# Nanobody mutants against a DUF1934 protein

The target is a DUF1934 domain-containing protein from the Terrabacteria group.

Target sequence: MNEKVRVYIEGIVRDGDDISPITTKAVGVYRNFKGRHIIRYKEPENEENKASINTIKISSGQVEMIKKGENSTHMVFDLSKQTYSSYDTPYGSLNFQINTSRINIEEKVREINIHMEYTLSLNDSHISDNQLIIKVTSN

Starting nanobody, numbered sequentially along the chain: QLQLVESGGGLVQAGGSLRLSCTASGSHLGMGWFRQGPGKEREFVAYIQKLDGSTYYADSVKGRFTISRDNAKNTLYLQMNSLKSEDTAVYYCAALRVSYSMIEVWGKGTRVTVSS

Modelled complex:
Amino acid sequence: MNEKVRVYIEGIVRDGDDISPITTKAVGVYRNFKGRHIIRYKEPENEENKASINTIKISSGQVEMIKKGENSTHMVFDLSKQTYSSYDTPYGSLNFQINTSRINIEEKVREINIHMEYTLSLNDSHISDNQLIIKVTSN
Amino acid sequence: QLQLVESGGGLVQAGGSLRLSCTASGSHLGMGWFRQGPGKEREFVAYIQKLDGSTYYADSVKGRFTISRDNAKNTLYLQMNSLKSEDTAVYYCAALRVSYSMIEVWGKGTRVTVSS
Repeated sequence: MNEKVRVYIEGIVRDGDDISPITTKAVGVYRNFKGRHIIRYKEPENEENKASINTIKISSGQVEMIKKGENSTHMVFDLSKQTYSSYDTPYGSLNFQINTSRINIEEKVREINIHMEYTLSLNDSHISDNQLIIKVTSN
Repeated sequence: QLQLVESGGGLVQAGGSLRLSCTASGSHLGMGWFRQGPGKEREFVAYIQKLDGSTYYADSVKGRFTISRDNAKNTLYLQMNSLKSEDTAVYYCAALRVSYSMIEVWGKGTRVTVSS
């Protein structure tokens, strides 16, 4: 059964002394499918981004963040292994390495809280240390 | 918050040269130039990747435009030589950031007009 939810996402990107928070607030739909939490939400076009349809998939030890739009991304956060994501641009593909050190998932009656810590690298070169906070709440 | 500030646009005669600058206030994976001519869609011009300095150019500007950077100033340059009327456009600086997705950050643009 689909349930309307509010989605809050805060990404904290650290590259040396530079700290660049990025936030999303959206309304979406929650469902449970075969024991996985699936959240879908839309982001309208703004000054930083084209419109997109986004999916968060949450399972034991793994979180996926899928963005479908003009440019699509698929990031997988997995405690057990390094994962990879590619991003196609007009000037070539960027291939990222994702190393996830923390995934905390707190499930309550009307909310799901996720806190993740991970590093991003490109061609074995470190880019940033990241935190990702996701809060999903129903009425 | 990453912000991009372009400068260097103006009026120039065909065959002339112009240098654009873009200063970034924050971290990014690389920066590039896009342009939008009158009645046209925005198109790619040039890009330089942060990590290895690789450069990429649209075919229409190869051999005439050179992208470069000054990492100490977090500043991107576009040297435009042998300008043609078809190069008339608003030139936009853009940067890529990554977090839980890829994010494109855009400047407000600087106008270049090439007169005959």

All structures and binding outcomes here are predicted by computation, and none has been measured.

## Leu51 to Trp, Glu104 to Asp

In the starting binder, our first reference, Leu51 rests on target Leu122 and Glu104 hydrogen-bonds to target Asn71. What do a bulky ring and a shorter acid do?

Result: Predicted affinity falls sharply. The mutant has no reliable binding pose, and neither replacement can be blamed alone.

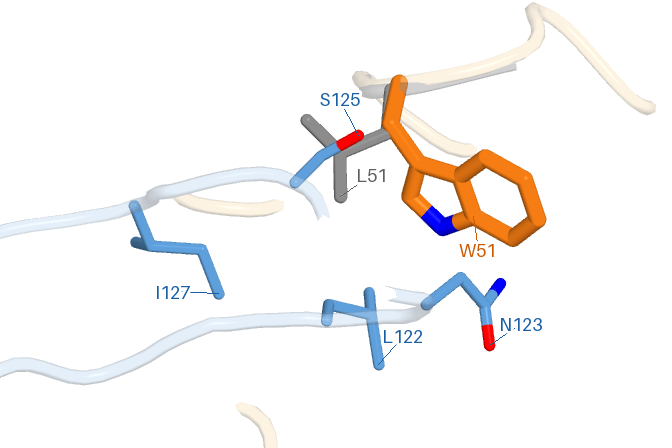
Leu51 to Trp overlaid on the reference pose, with the old side chain gray, the new one orange, and target Leu122, Asn123, Ser125 and Ile127 blue. The close-ups each come from a single predicted structure, whose polar contacts are dashed; the discussion ignores those that don't recur across predictions.

## Glu104 to Val

Can a nonpolar valine stand in for binder Glu104, the partner of target Asn71?

Result: This replacement is expected to reduce affinity. The pose is uncertain, but valine's side chain cannot hydrogen-bond, so glutamate's polar reach may matter.

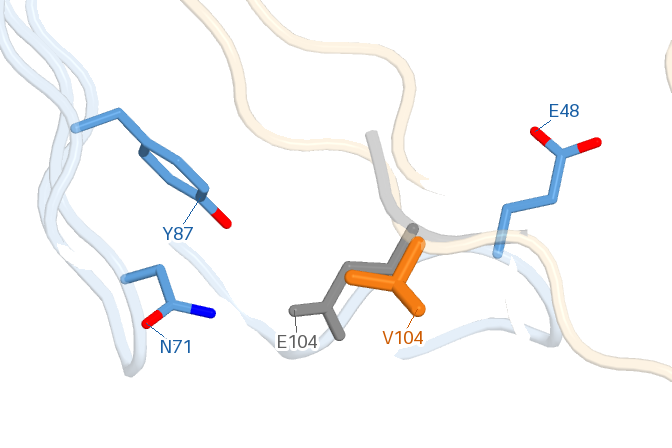
Glu104 to Val overlaid on the reference pose, with target Glu48, Asn71 and Tyr87.

## Gly26 to Lys

Binder Gly26 grazes target Asp18. How does a positive charge fare near that acid?

Result: Predicted affinity falls. No dependable pose emerges, so contacts cannot explain the loss.

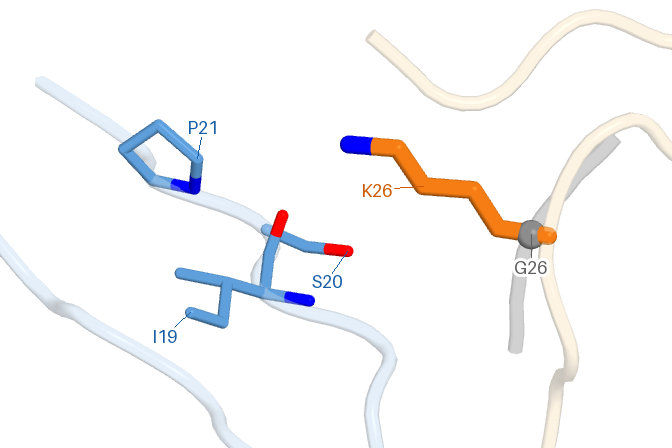
Gly26 to Lys overlaid on the reference pose, with target Ile19, Ser20 and Pro21.

## Leu96 to Arg, Arg97 to Leu

Binder Leu96 lies against target Tyr91, while binder Arg97 touches target Ile22 and hydrogen-bonds to the target's Ser20 backbone. What if they trade places?

Result: The swap is expected to reduce affinity. The binder's placement is unclear, though moving a charge into a nonpolar contact is a plausible cost.

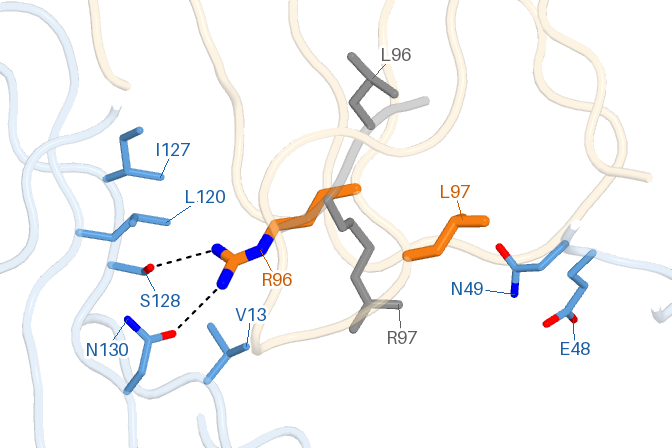
Leu96 to Arg and Arg97 to Leu, with target Val13, Glu48, Asn49, Leu120 and Ile127.

## Leu51 to Tyr

Binder Leu51 sits against target Leu122. What happens with a hydroxyl-bearing ring there?

Result: Predicted affinity holds about level, and the reference stays. Tyrosine meets target Ile127 and hydrogen-bonds to its backbone and to target Asp15, perhaps offsetting the lost packing on Leu122.

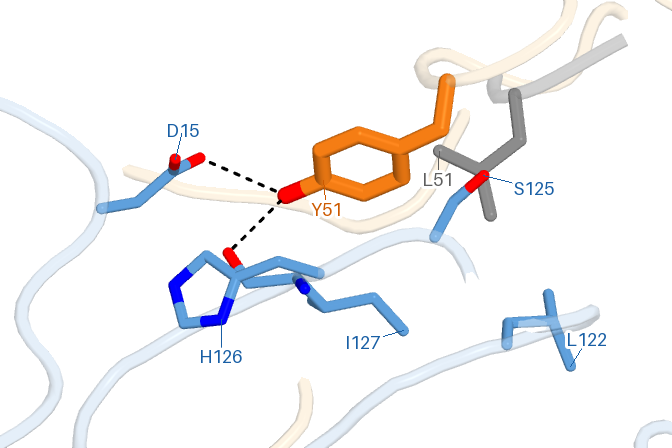
Leu51 to Tyr, with target Asp15, Leu122 and Ile127.

## Ser27 to Tyr, Ser99 to Glu

Binder Ser27 touches target Asp15 and Asp18, and the backbone of binder Ser99 hydrogen-bonds to target Tyr118. How do larger side chains fare?

Result: Predicted affinity falls, leaving no trustworthy pose. Crowding at either site could be responsible.

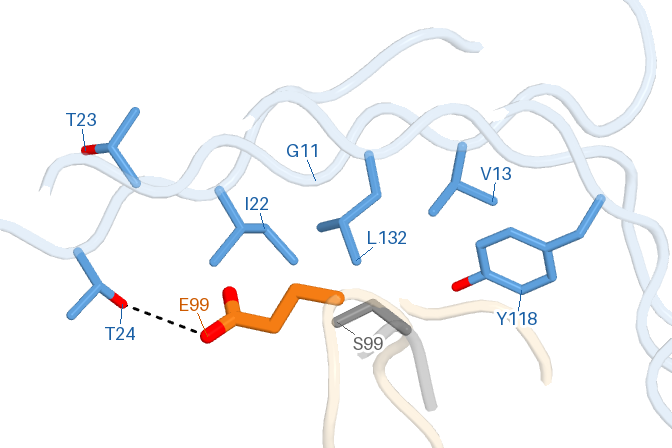
Ser99 to Glu, with target Val13, Ile22 and Tyr118.

## Gln49 to Leu

Binder Gln49 only brushes target Leu94 and Leu122. What comes of trading its amide for a hydrocarbon?

Result: Predicted affinity rises, and this mutant becomes the reference. Leu49 settles against target Leu94, although binder Leu96 leaves target Tyr91. A nonpolar side chain probably suits this leucine patch better than an amide that prefers water.

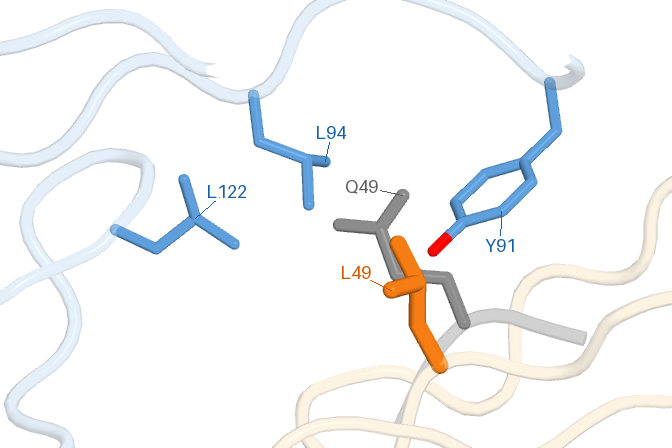
Gln49 to Leu, with target Tyr91, Leu94 and Leu122.

## Lys50 to Asn, Arg97 to Val

Binder Lys50 forms a salt bridge with target Asp15, and binder Arg97 engages target Ser20 and Ile22. What follows from removing both positive charges?

Result: The pair is expected to reduce affinity greatly. Asn50 finds no lasting partner and Val97 only skims target Ile22. The lost polar interactions are a likely cause, though their shares cannot be separated.

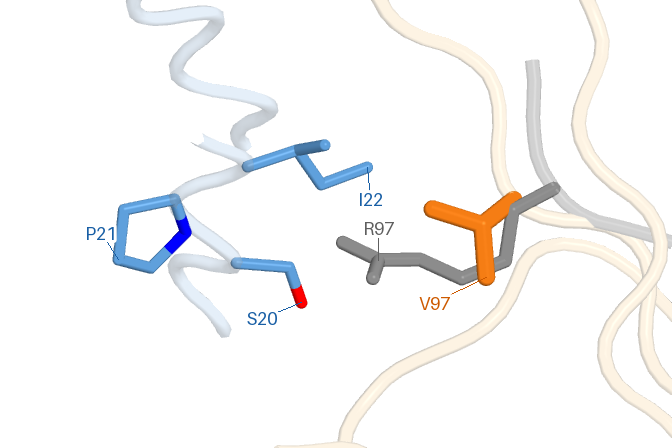
Arg97 to Val, with target Ser20, Pro21 and Ile22.

## Arg97 to Lys, Ser101 to Pro, Met102 to Ala

In the binder, Arg97 contacts target Ser20 and Ile22, Ser101 grazes target Lys67, Thr73 and Met75, and Met102 lies on target Thr73, Tyr87 and Phe96. How does this loop take all three replacements?

Result: Predicted affinity falls steeply, with no reliable pose. Proline may distort the loop and alanine removes nonpolar bulk, but no single effect is isolated.

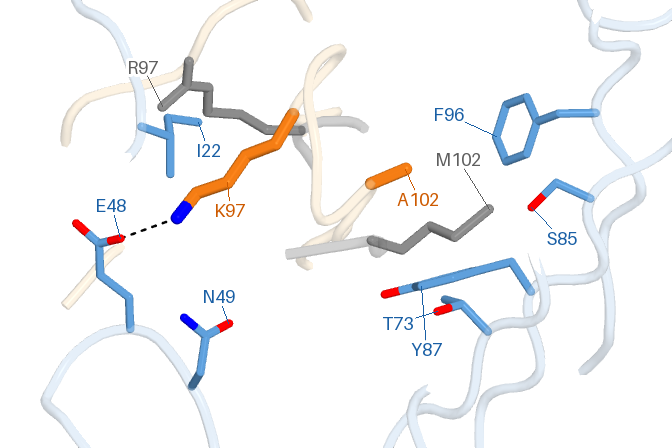
Met102 to Ala and Arg97 to Lys, with target Ile22, Glu48, Thr73, Tyr87 and Phe96.

## Ser99 to Gly, Ile103 to Thr

Binder Ser99 bonds through its backbone to target Tyr118, and binder Ile103 leans on target Ile22. What does shrinking both do?

Result: Predicted affinity is essentially unchanged, so the reference stands. Both new residues touch the target only lightly, and binder Arg97 loses its bond to target Ser20. Other contacts may compensate: binder Leu29 reaches target Leu122, and binder Ser101 hydrogen-bonds to target Lys67.

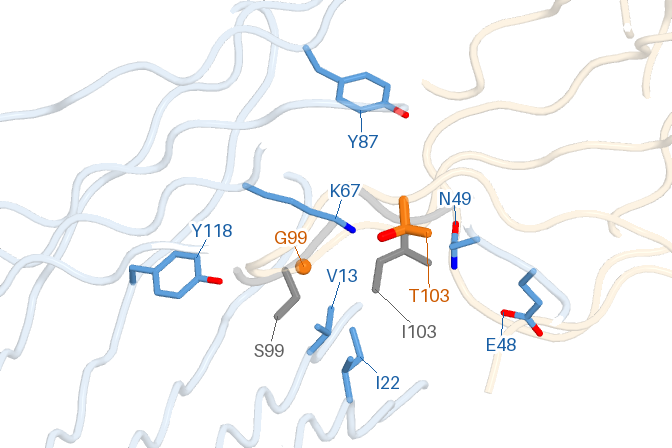
Ser99 to Gly and Ile103 to Thr, with target Ile22, Asn49, Lys67 and Tyr118.

## Ser99 to Trp

What if binder Ser99, with its backbone bond to target Tyr118, becomes the largest amino acid?

Result: Tryptophan is expected to reduce affinity severely. The pose is unresolved, but limited room would fit this outcome and the earlier mutants containing glutamate and glycine here.

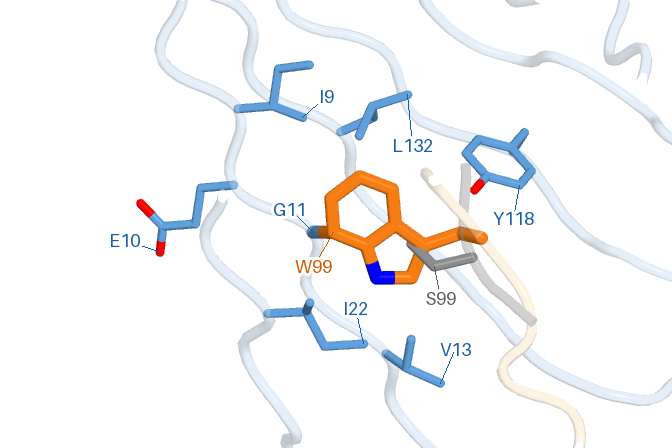
Ser99 to Trp, with target Gly11, Val13, Ile22 and Tyr118.

## Leu29 to Val, Met102 to Ile

Binder Leu29 touches target Phe96 and Ile127, while binder Met102 covers target Thr73, Tyr87 and Phe96. How do shorter, beta-branched side chains compare?

Result: Together they are expected to enhance affinity, and both enter the reference. Each keeps its partners, so the contacts do not clearly explain the gain; less flexible side chains may help. Binder Ile103 shifts from target Ile22 to Lys67, while binder Leu49 and Arg97 release target Leu94 and Ser20, respectively.

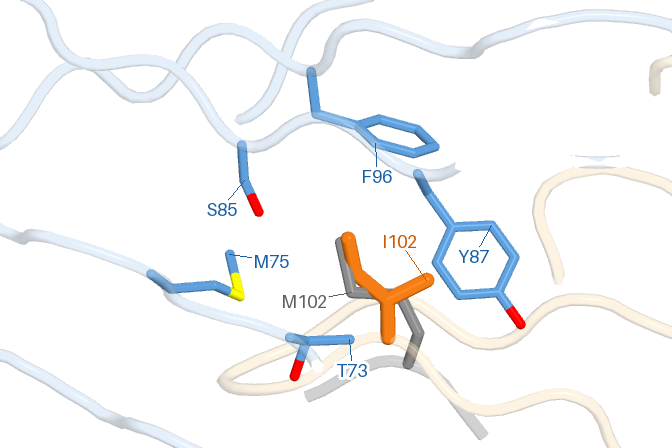
Met102 to Ile, with target Thr73, Tyr87 and Phe96.

## Ser27 to Asp, Ile102 to Val

Binder Ser27 now makes a backbone hydrogen bond to target Ser20, and binder Ile102 contacts target Thr73, Tyr87 and Phe96. What do an added acid and a trimmed side chain bring?

Result: Predicted affinity falls a long way. Asp27 sits close to target Asp15 and Asp18, suggesting charge repulsion. Binder Val102 and Val29 both lose target Phe96, and binder Phe34 and Ile103 part from target Pro90 and Lys67, respectively. Either replacement could contribute.

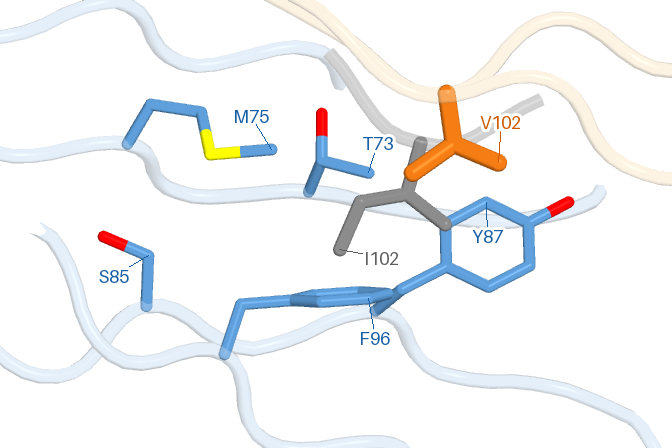
Ile102 to Val, with target Thr73, Tyr87 and Phe96.

## Tyr47 to Phe, Tyr100 to Arg

Binder Tyr47 rests on and hydrogen-bonds to target Tyr91. Binder Tyr100 nestles among target Ile9, Gly11, Ile22, Met65 and Leu132, bonding to target Thr24. What if both tyrosines are replaced?

Result: This mutant is expected to reduce affinity. Phe47 keeps the packing but loses the hydrogen bond. Arg100 retains the Thr24 bond and forms a salt bridge with target Glu43, yet gives up Gly11 and Ile22. Despite added contacts elsewhere, a charge may sit poorly in this largely nonpolar pocket; the missing hydroxyl at 47 could also matter.

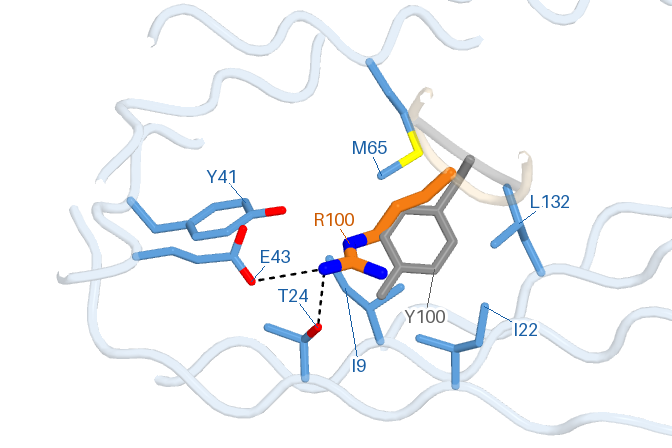
Tyr100 to Arg, with target Ile9, Thr24, Glu43, Met65 and Leu132.

## Ser99 to Gly, Ile102 to Ala

Binder Ser99 bonds to target Tyr118, and binder Ile102 spans target Thr73, Tyr87 and Phe96. How do minimal side chains perform?

Result: Predicted affinity falls. Gly99 preserves the backbone bond, but Ala102 holds only target Tyr87. Since glycine was tolerated in an earlier pairing, lost packing at 102 is the likelier cause, apparently outweighing new hydrogen bonds from binder Ser27 and Tyr100.

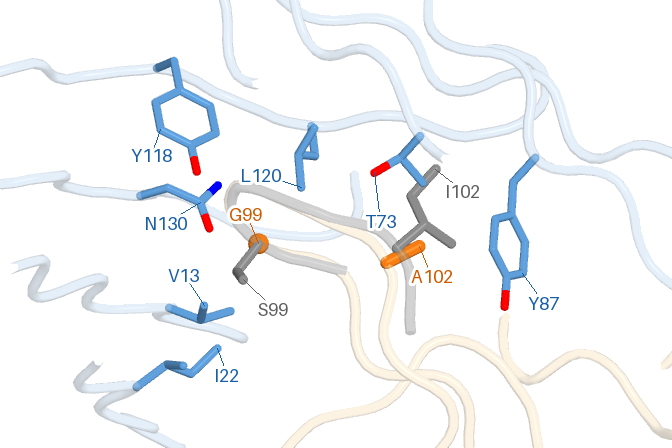
Ser99 to Gly and Ile102 to Ala, with target Thr73, Tyr87 and Tyr118.

## Leu51 to Val, Ile102 to Val, Ile103 to Thr

In the binder, Leu51 touches target Leu122 and Ser125, Ile102 meets target Thr73, Tyr87 and Phe96, and Ile103 lies against target Asn49 and Lys67. What does making each smaller do?

Result: Predicted affinity rises, making this mutant the reference. Both valines keep their predecessors' partners, while Thr103 merely brushes target Glu48, Asn49 and Lys67, polar neighbors that may suit it better than isoleucine. Binder Ser27 and Asp52 gain hydrogen bonds to target Asp15 and Asn123, and binder Leu49 reaches target Leu122, though binder Tyr100 leaves target Ile22.

No single replacement can be credited. Valine's acceptance at 102 does suggest that Asp27 drove the earlier loss.

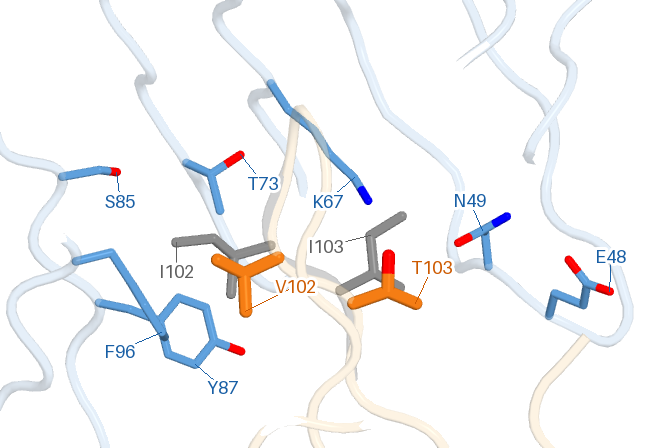
Ile102 to Val and Ile103 to Thr, with target Asn49, Lys67, Thr73, Tyr87 and Phe96.

## Gly26 to Tyr, Tyr47 to Val, Thr103 to Asp

In the binder, Gly26 skims target Asp18, Tyr47 rests on target Tyr91, and Thr103 lightly touches target Glu48, Asn49 and Lys67. What is the effect of adding one ring, removing another and introducing an acid?

Result: Predicted affinity stays about the same, and the reference is retained. Tyr26 meets target Ser20, Val47 keeps target Tyr91, and Asp103 forms a salt bridge with target Lys67. Binder Leu49 loses target Leu122, so gains and losses may cancel.

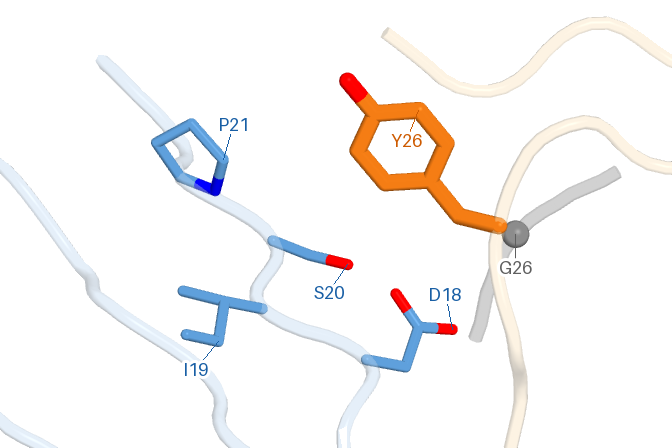
Gly26 to Tyr, with target Asp18, Ile19, Ser20 and Pro21.

## Leu29 to Val, Gln49 to Leu, Leu51 to Val, Met102 to Val, Ile103 to Thr

The best design overall carries these five replacements, and its predicted affinity is far above that of the start. Its interface is modelled with confidence.

Final sequence: QLQLVESGGGLVQAGGSLRLSCTASGSHVGMGWFRQGPGKEREFVAYILKVDGSTYYADSVKGRFTISRDNAKNTLYLQMNSLKSEDTAVYYCAALRVSYSVTEVWGKGTRVTVSS

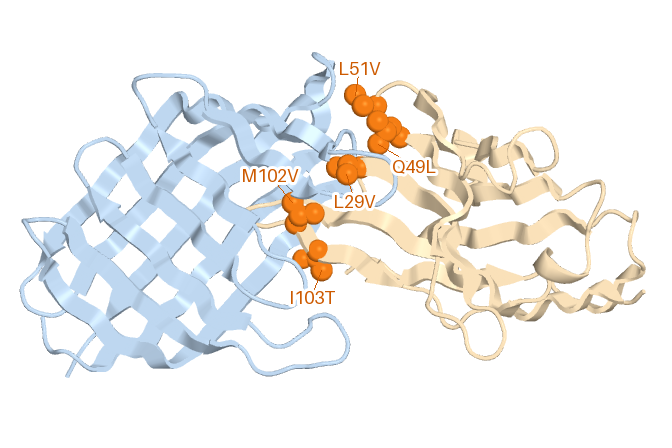
The whole final complex, with the target pale blue, the binder pale orange and the side chains that differ from the start as orange spheres.

## What the predictions favor

The predictions favor compact nonpolar side chains on the target's hydrophobic strand residues: Leu49 against target Leu94 and Leu122, Val29 and Val98 against target Phe96, and Val51 against target Leu122. Valine or isoleucine at binder position 102 can cover target Thr73, Tyr87 and Phe96. Of the retained replacements, only Leu49 shows its benefit in isolation.

Binder Tyr100 occupies the pocket around target Ile9, Met65 and Leu132 while bonding to target Thr24, and binder Phe34, Phe44, Tyr47 and Tyr56 surround the target's Pro90–Tyr91 loop. The favored polar residues are Lys50 facing target Asp15, Arg97 by target Ile22 and Glu48, and Glu104, which bonds to target Tyr87 in the final model. Binder position 99 is best kept small, with its backbone near target Tyr118, whereas 103 accepts polar side chains.

The predictions argue against bulk at binder position 99, lysine at 26 and valine at 104. Combined replacements also caution against an acid at 27, arginine at 100, alanine at 102 and removing the positive charges at 50 and 97.